# Shaping a nanobody against Amoebiasin-2

The target is Amoebiasin-2, from Entamoeba: MKQFIFFALLCTSTYAAIHILTEKEDHATLHISFNDLIKIQLRTNPSTGYAWNIEYPTDTFSLSQDTIKAEPHPSGMVGFPSIREIQLKPLKVGTTTIKLGYSRPWEKGKEPLRSLTYSVVIR

The starting binder is a 116-residue nanobody: QLQLVESGGGLVQAGGSMRLSCAASGSFTGYWDGWHRQAPGKQRELVAAIFLEATFYDDSVKGRFTISRDNTKNTVYLQMNSLKVEDTAVYYCARSRLSTGGKAYWGQGTQVTVSS

The site on the target includes a short helix at P46 and S47, loop residues such as P105 and W106, and a strand surface bearing A51, N53, I54, D66, I68 and R84. All three binding loops of the nanobody, CDR1 to CDR3, touch the target. Numbering runs sequentially along each chain and follows no antibody scheme.

Every structure and outcome here comes from computation, and none from measurement. Each trial makes one or more swaps in the incumbent, the best design so far.

## CDR2 at the target's loop and helix

Binder F56 rests against target W106. Which way does F56→H shift affinity?

Upward: affinity likely rises, and this variant becomes the incumbent. H56 still meets W106, while binder T29 gains a hydrogen bond to the backbone of target D66. Both side chains offer the tryptophan a flat ring, and the local contacts do not explain the preference for histidine.

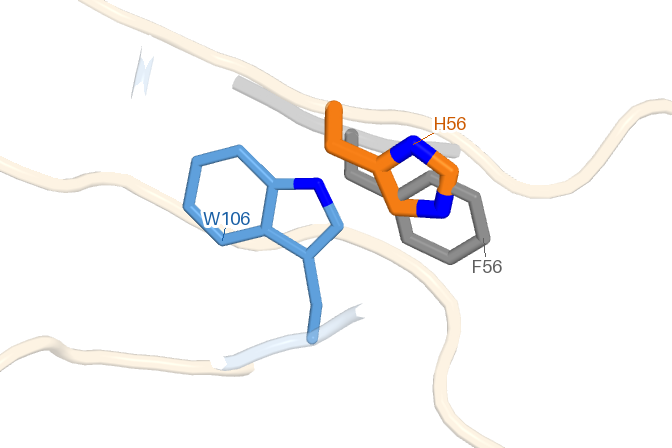
F56→H beside target W106, with the old side chain gray, the new one orange and the target blue. The close-ups each come from a single predicted structure, whose polar contacts are dashed; some don't hold up in repeat predictions, and the text doesn't count them.

Binder H56 now lies against target W106. What happens to affinity with H56→R?

Predicted affinity falls sharply, so H56 stays. The variant cannot be placed reliably on the target. A long, flexible, charged side chain may be a poor substitute for a compact ring here.

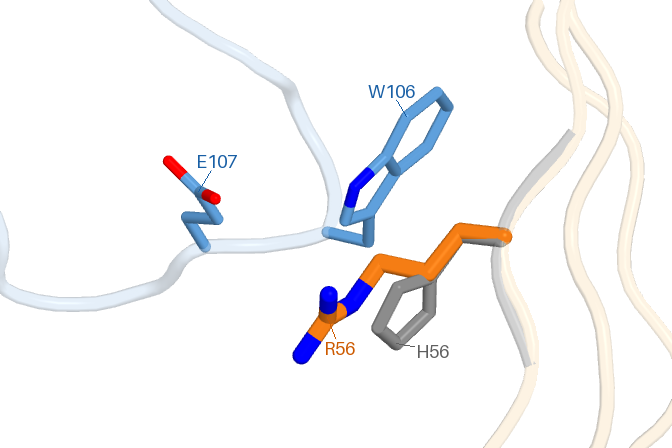
H56→R, laid onto the earlier design's pose, with target W106 and E107.

Binder E53 touches target P46 and S47, and its backbone hydrogen-bonds to that of P46. Does E53→G gain or lose affinity?

It is predicted to lose affinity. G53 makes no lasting contact, and the losses spread to binder T29, F51 and A54, including the A54 backbone bond to target P46. Glycine's flexibility may loosen this turn.

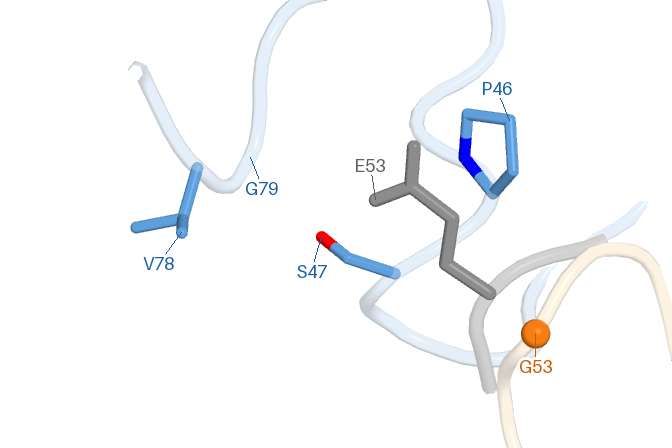
E53→G with target P46, S47, V78 and G79.

## CDR1 and CDR3 across the target's face

Binder W32 lies against target P105 and W106. Should we expect W32→V to improve the binder?

No, expect a steep decline. V32 keeps P105 but no longer reaches W106, and binder E53 loses contacts with the target helix. Valine is probably too small to replace a broad ring that spans both target residues.

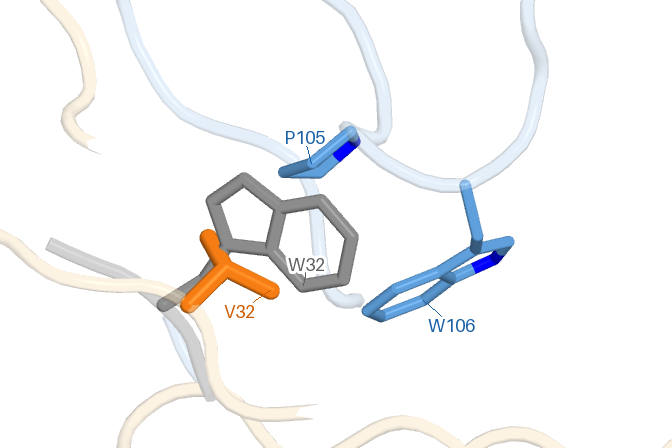
W32→V with target P105 and W106.

Binder T29 hydrogen-bonds to the backbone of target D66. In which direction does T29→R move affinity?

Downward, by a large predicted margin. R29 only grazes D66, and binder E53 and A54 lose their backbone bonds to target P46. The bulky arginine may shift the whole binder enough to disturb CDR2.

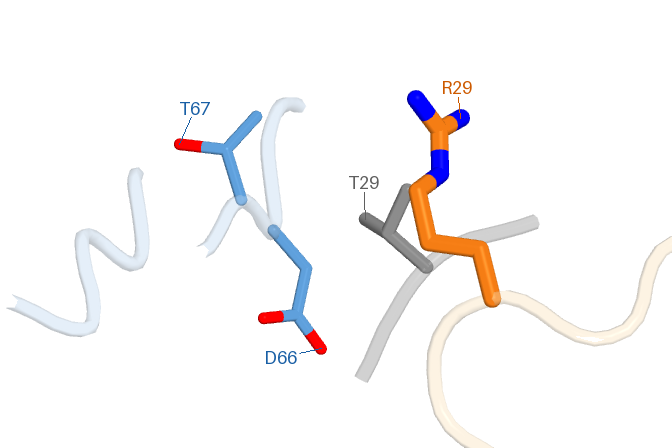
T29→R with target D66 and T67.

Binder L98 nestles among target A51, R84 and P105, with its backbone bonded to target I54 and R84. What does L98→I do to affinity?

Computed affinity falls steeply. I98 touches target A51 and N53, but loses R84, P105 and both hydrogen bonds. Isoleucine is the same size as leucine but branches closer to the backbone, which may hinder pairing with the target strand.

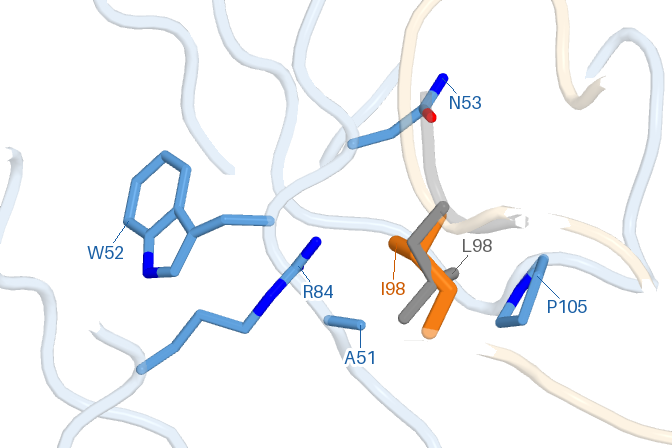
L98→I with target A51, W52, N53, R84 and P105.

## CDR2 and its neighbouring loops

Binder G30 grazes target D66, I68 and R84, and binder F51 contacts target G49, A51, I68 and W106. Binder E53 and A54 hold target P46 and S47. Does combining G30→R, F51→T, E53→T and A54→S gain or lose affinity?

It loses a great deal of predicted affinity, and no trustworthy pose emerges. Removing the ring at binder position 51 is a plausible cause, but the four swaps cannot be separated.

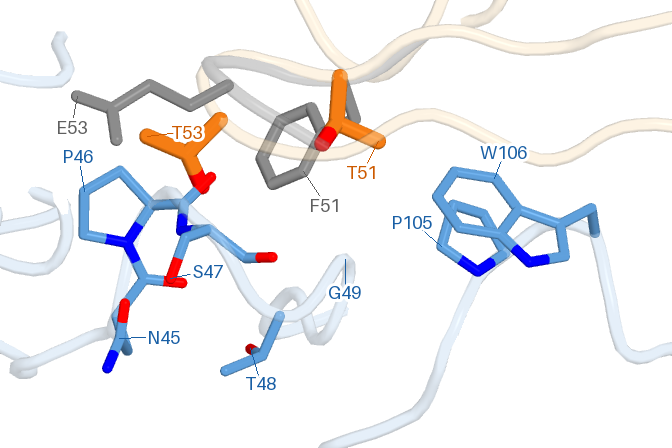
F51→T and E53→T, laid onto the earlier design's pose, with target residues including P46, S47, G49 and W106.

Binder F51 thus still sits among target G49, A51, I68 and W106. Should we expect an improvement from F51→Y?

Yes, improvement is expected, and Y51 joins H56 in the incumbent. It keeps A51 and W106 while giving up G49 and I68. Tyrosine preserves the ring and adds a hydroxyl, but no new hydrogen bond appears, so the contacts leave the gain unexplained.

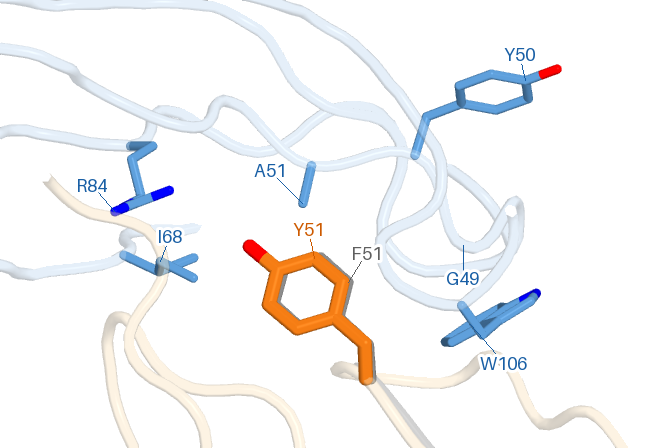
F51→Y with target residues including G49, A51, I68 and W106.

Binder G30 skims target D66 and R84, binder L52 touches target P46 and I68, and binder A54 meets target P46 to T48. Binder T100 bonds to the backbones of target I54 and Y56 and touches T58. Which way do G30→H, L52→I, A54→T and T100→F together shift affinity?

Downward: affinity likely drops a long way. Binder H30, T54 and F100 all find new contacts. However, I52 loses target I68, F100 loses target Y56 and T58, and binder E53 lets go of target P46. The losses may outweigh the additions, though no single swap can be blamed.

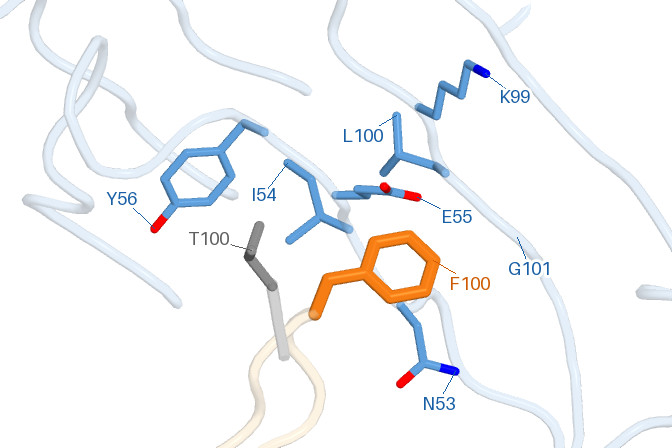
T100→F with target residues including N53, I54, E55 and Y56.

## CDR3 and CDR1 along the strands

Binder R97 only brushes target N53. What happens to affinity with R97→N?

Predicted affinity holds about steady, and the incumbent keeps R97. N97 brushes N53 just as lightly, suggesting that this side chain contributes little.

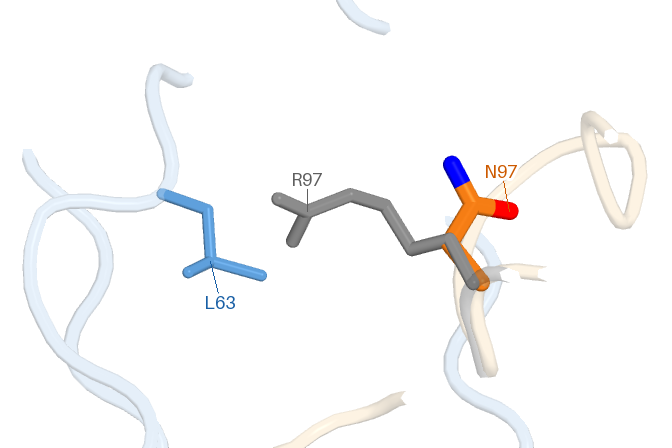
R97→N with target L63.

Binder T29 now rests on target D66, and binder G30 skims target D66 and R84. Binder R97 brushes target N53, while binder T100 holds target I54, Y56 and T58. Does a variant with T29→P, G30→I, R97→S and T100→G gain or lose affinity?

It gains predicted affinity, and all four swaps enter the incumbent. P29 stays on target D66, and I30 settles against target D66, I68 and R84, while S97 and G100 make only glancing contact. Binder Y51 picks up target P46 and G49, as binder E53 releases P46 and binder L52 releases I68. Filling the space at position 30 may help, but this trial alone cannot assign credit.

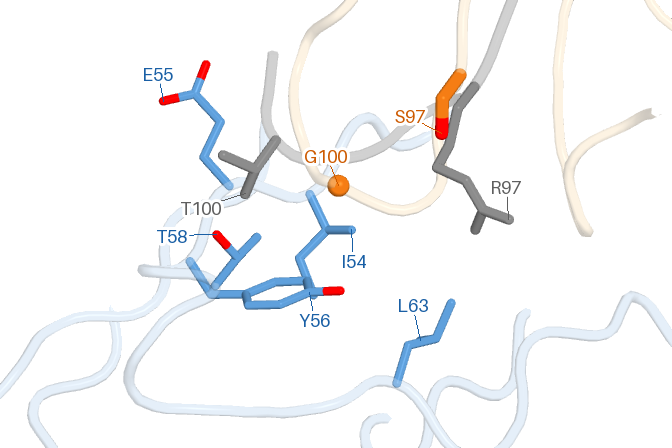
T100→G and R97→S with target I54, E55, Y56, T58 and L63.

Binder P29 touches target D66, and binder S96 has no stable partner. Binder S99 hydrogen-bonds to target Y56 and D66, while binder G100 grazes target I54 and Y56. Should we expect P29→G, S96→R, S99→T and G100→T to improve the binder?

No, expect a decline. T100 regains target I54 and T58, but T99 trades both hydrogen bonds for contact with I54. G29 hardly reaches target D66, and R96 finds no partner. The losses at 29 and 99 could matter, though neither is isolated.

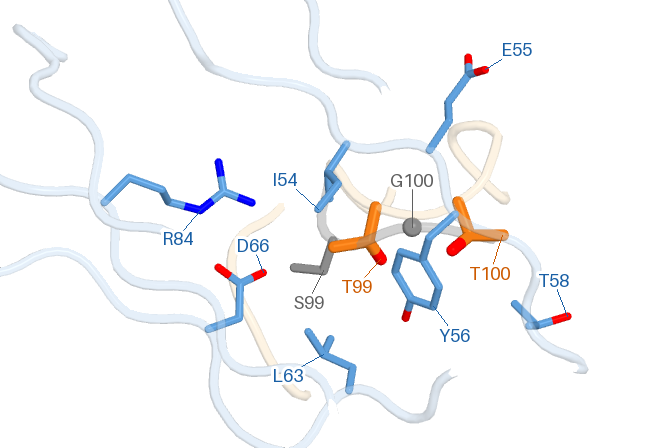
S99→T and G100→T with target residues including I54, Y56, T58 and D66.

Binder S97 is in faint contact with target N53. In which direction does S97→D move affinity?

Neither: affinity is likely about unchanged, and S97 stays. D97 remains peripheral. Binder L98 and G101 gain backbone bonds to target I54, while binder I30 loses target D66 and binder S99 loses target Y56. These shifts may roughly cancel.

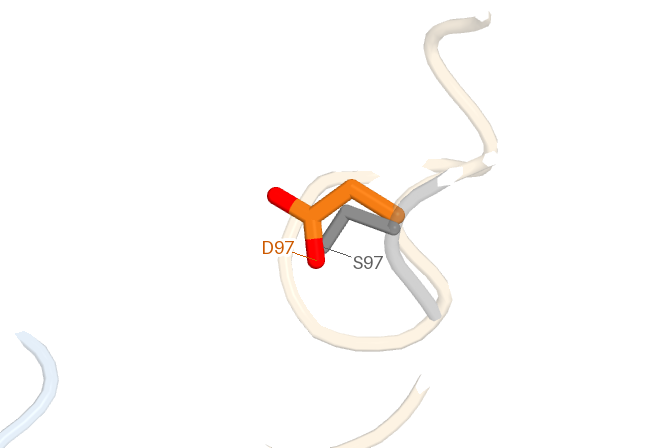
S97→D, with no target residue close enough to be drawn.

## Around target D66, R84 and W106

Binder P29 touches target D66, and binder I30 touches target D66, I68 and R84. Binder Y51 contacts target P46, G49, A51 and W106, and binder S97 brushes target N53. What happens with P29→T, I30→L, Y51→F and S97→R?

Modelled affinity falls sharply. L30 and F51 keep their predecessors' partners, with L30 adding target T67, but T29 only grazes D66 and R97 has no steady contact. Binder L98 and S99 lose their backbone bonds to target R84 and Y56. Undoing the earlier tyrosine swap and disturbing CDR3 may both contribute.

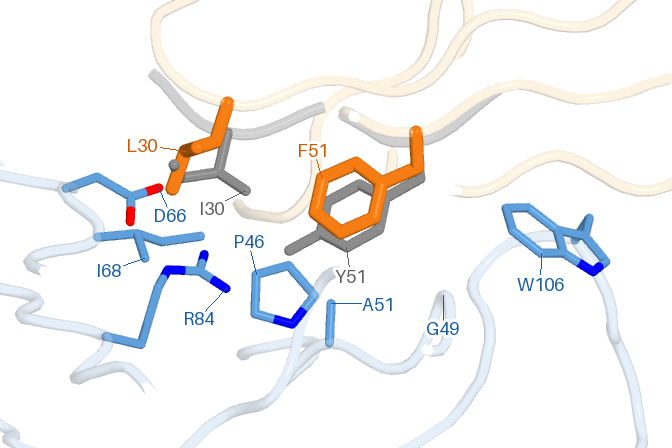
Y51→F and I30→L with target P46, G49, A51, D66, I68, R84 and W106.

Binder I30 still covers target D66, I68 and R84. Does I30→G alone gain or lose affinity?

It loses affinity in the prediction. G30 makes a backbone hydrogen bond to D66, but the side-chain packing is gone, and renewed contacts from binder L52 and E53 do not make up for it. This isolates a benefit of I30, probably from covering I68 and the nonpolar stem of R84.

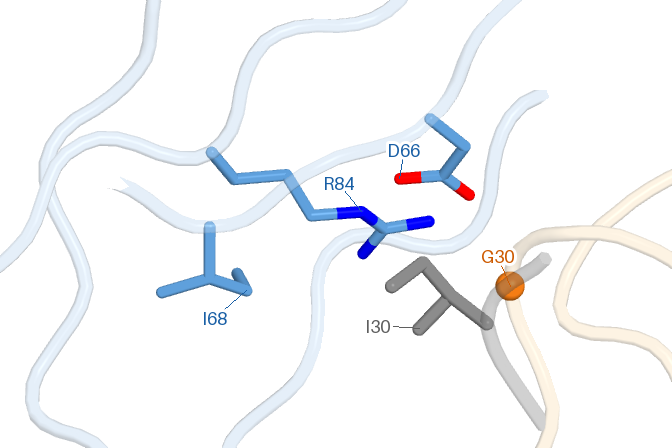
I30→G with target D66, I68 and R84.

Binder S99 hydrogen-bonds to target D66 and, through its backbone, to target Y56. Should we expect S99→K to help?

No, expect a decline. K99 replaces both bonds with a backbone bond to target N53 and forms no salt bridge to D66. A short hydroxyl side chain seems to fit this spot better than a long one, even of complementary charge.

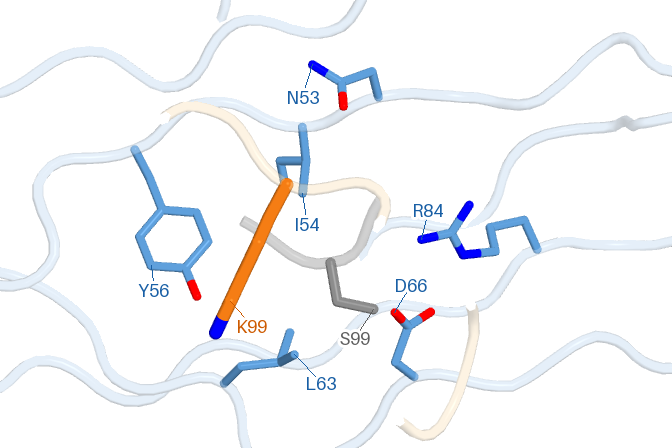
S99→K with target N53, I54, Y56, L63, D66 and R84.

Binder H56 leans on target W106. Which way does H56→I shift affinity?

Downward: affinity likely drops, and H56 stays. I56 still touches W106, so contact alone is not enough. A branched aliphatic group probably matches the tryptophan less well than histidine's flat, polar ring.

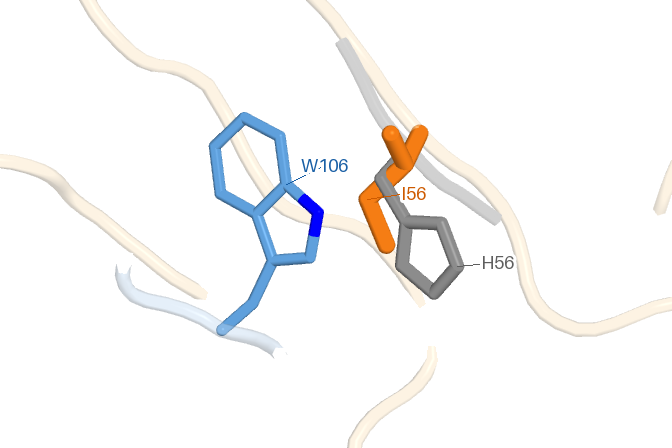
H56→I with target W106.

## The whole interface

The best design carries T29→P, G30→I, F51→Y, F56→H, R97→S and T100→G. It is predicted to bind far better than the start, with a confidently modelled interface.

Its sequence is: QLQLVESGGGLVQAGGSMRLSCAASGSFPIYWDGWHRQAPGKQRELVAAIYLEATHYDDSVKGRFTISRDNTKNTVYLQMNSLKVEDTAVYYCARSSLSGGGKAYWGQGTQVTVSS

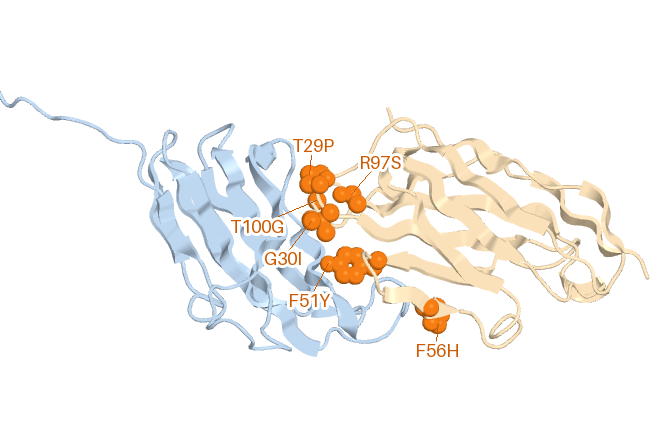
The final complex, with the target pale blue, the binder pale orange and the side chains that differ from the start as orange spheres.

The predictions favor a binder that surrounds target W106 with rings: tryptophan at 32, tyrosine at 51 and histidine at 56, with binder L46 and A49 alongside. Binder Y51 and L52 also cover target P46. Along the strands, they favor isoleucine at binder position 30 against target D66, I68 and R84, leucine at 98, and a small hydrogen-bonding serine at 99. Binder position 97 tolerates varied polar side chains, while P29 and G100 belong to the best design without having been tested alone.

The predictions argue against shrinking binder W32 to valine, moving the branch of L98, placing glycine at 30 or 53, or putting isoleucine at 56. They also disfavor long, positively charged side chains at 29, 56 and 99, even where the target's acidic D66 lies nearby.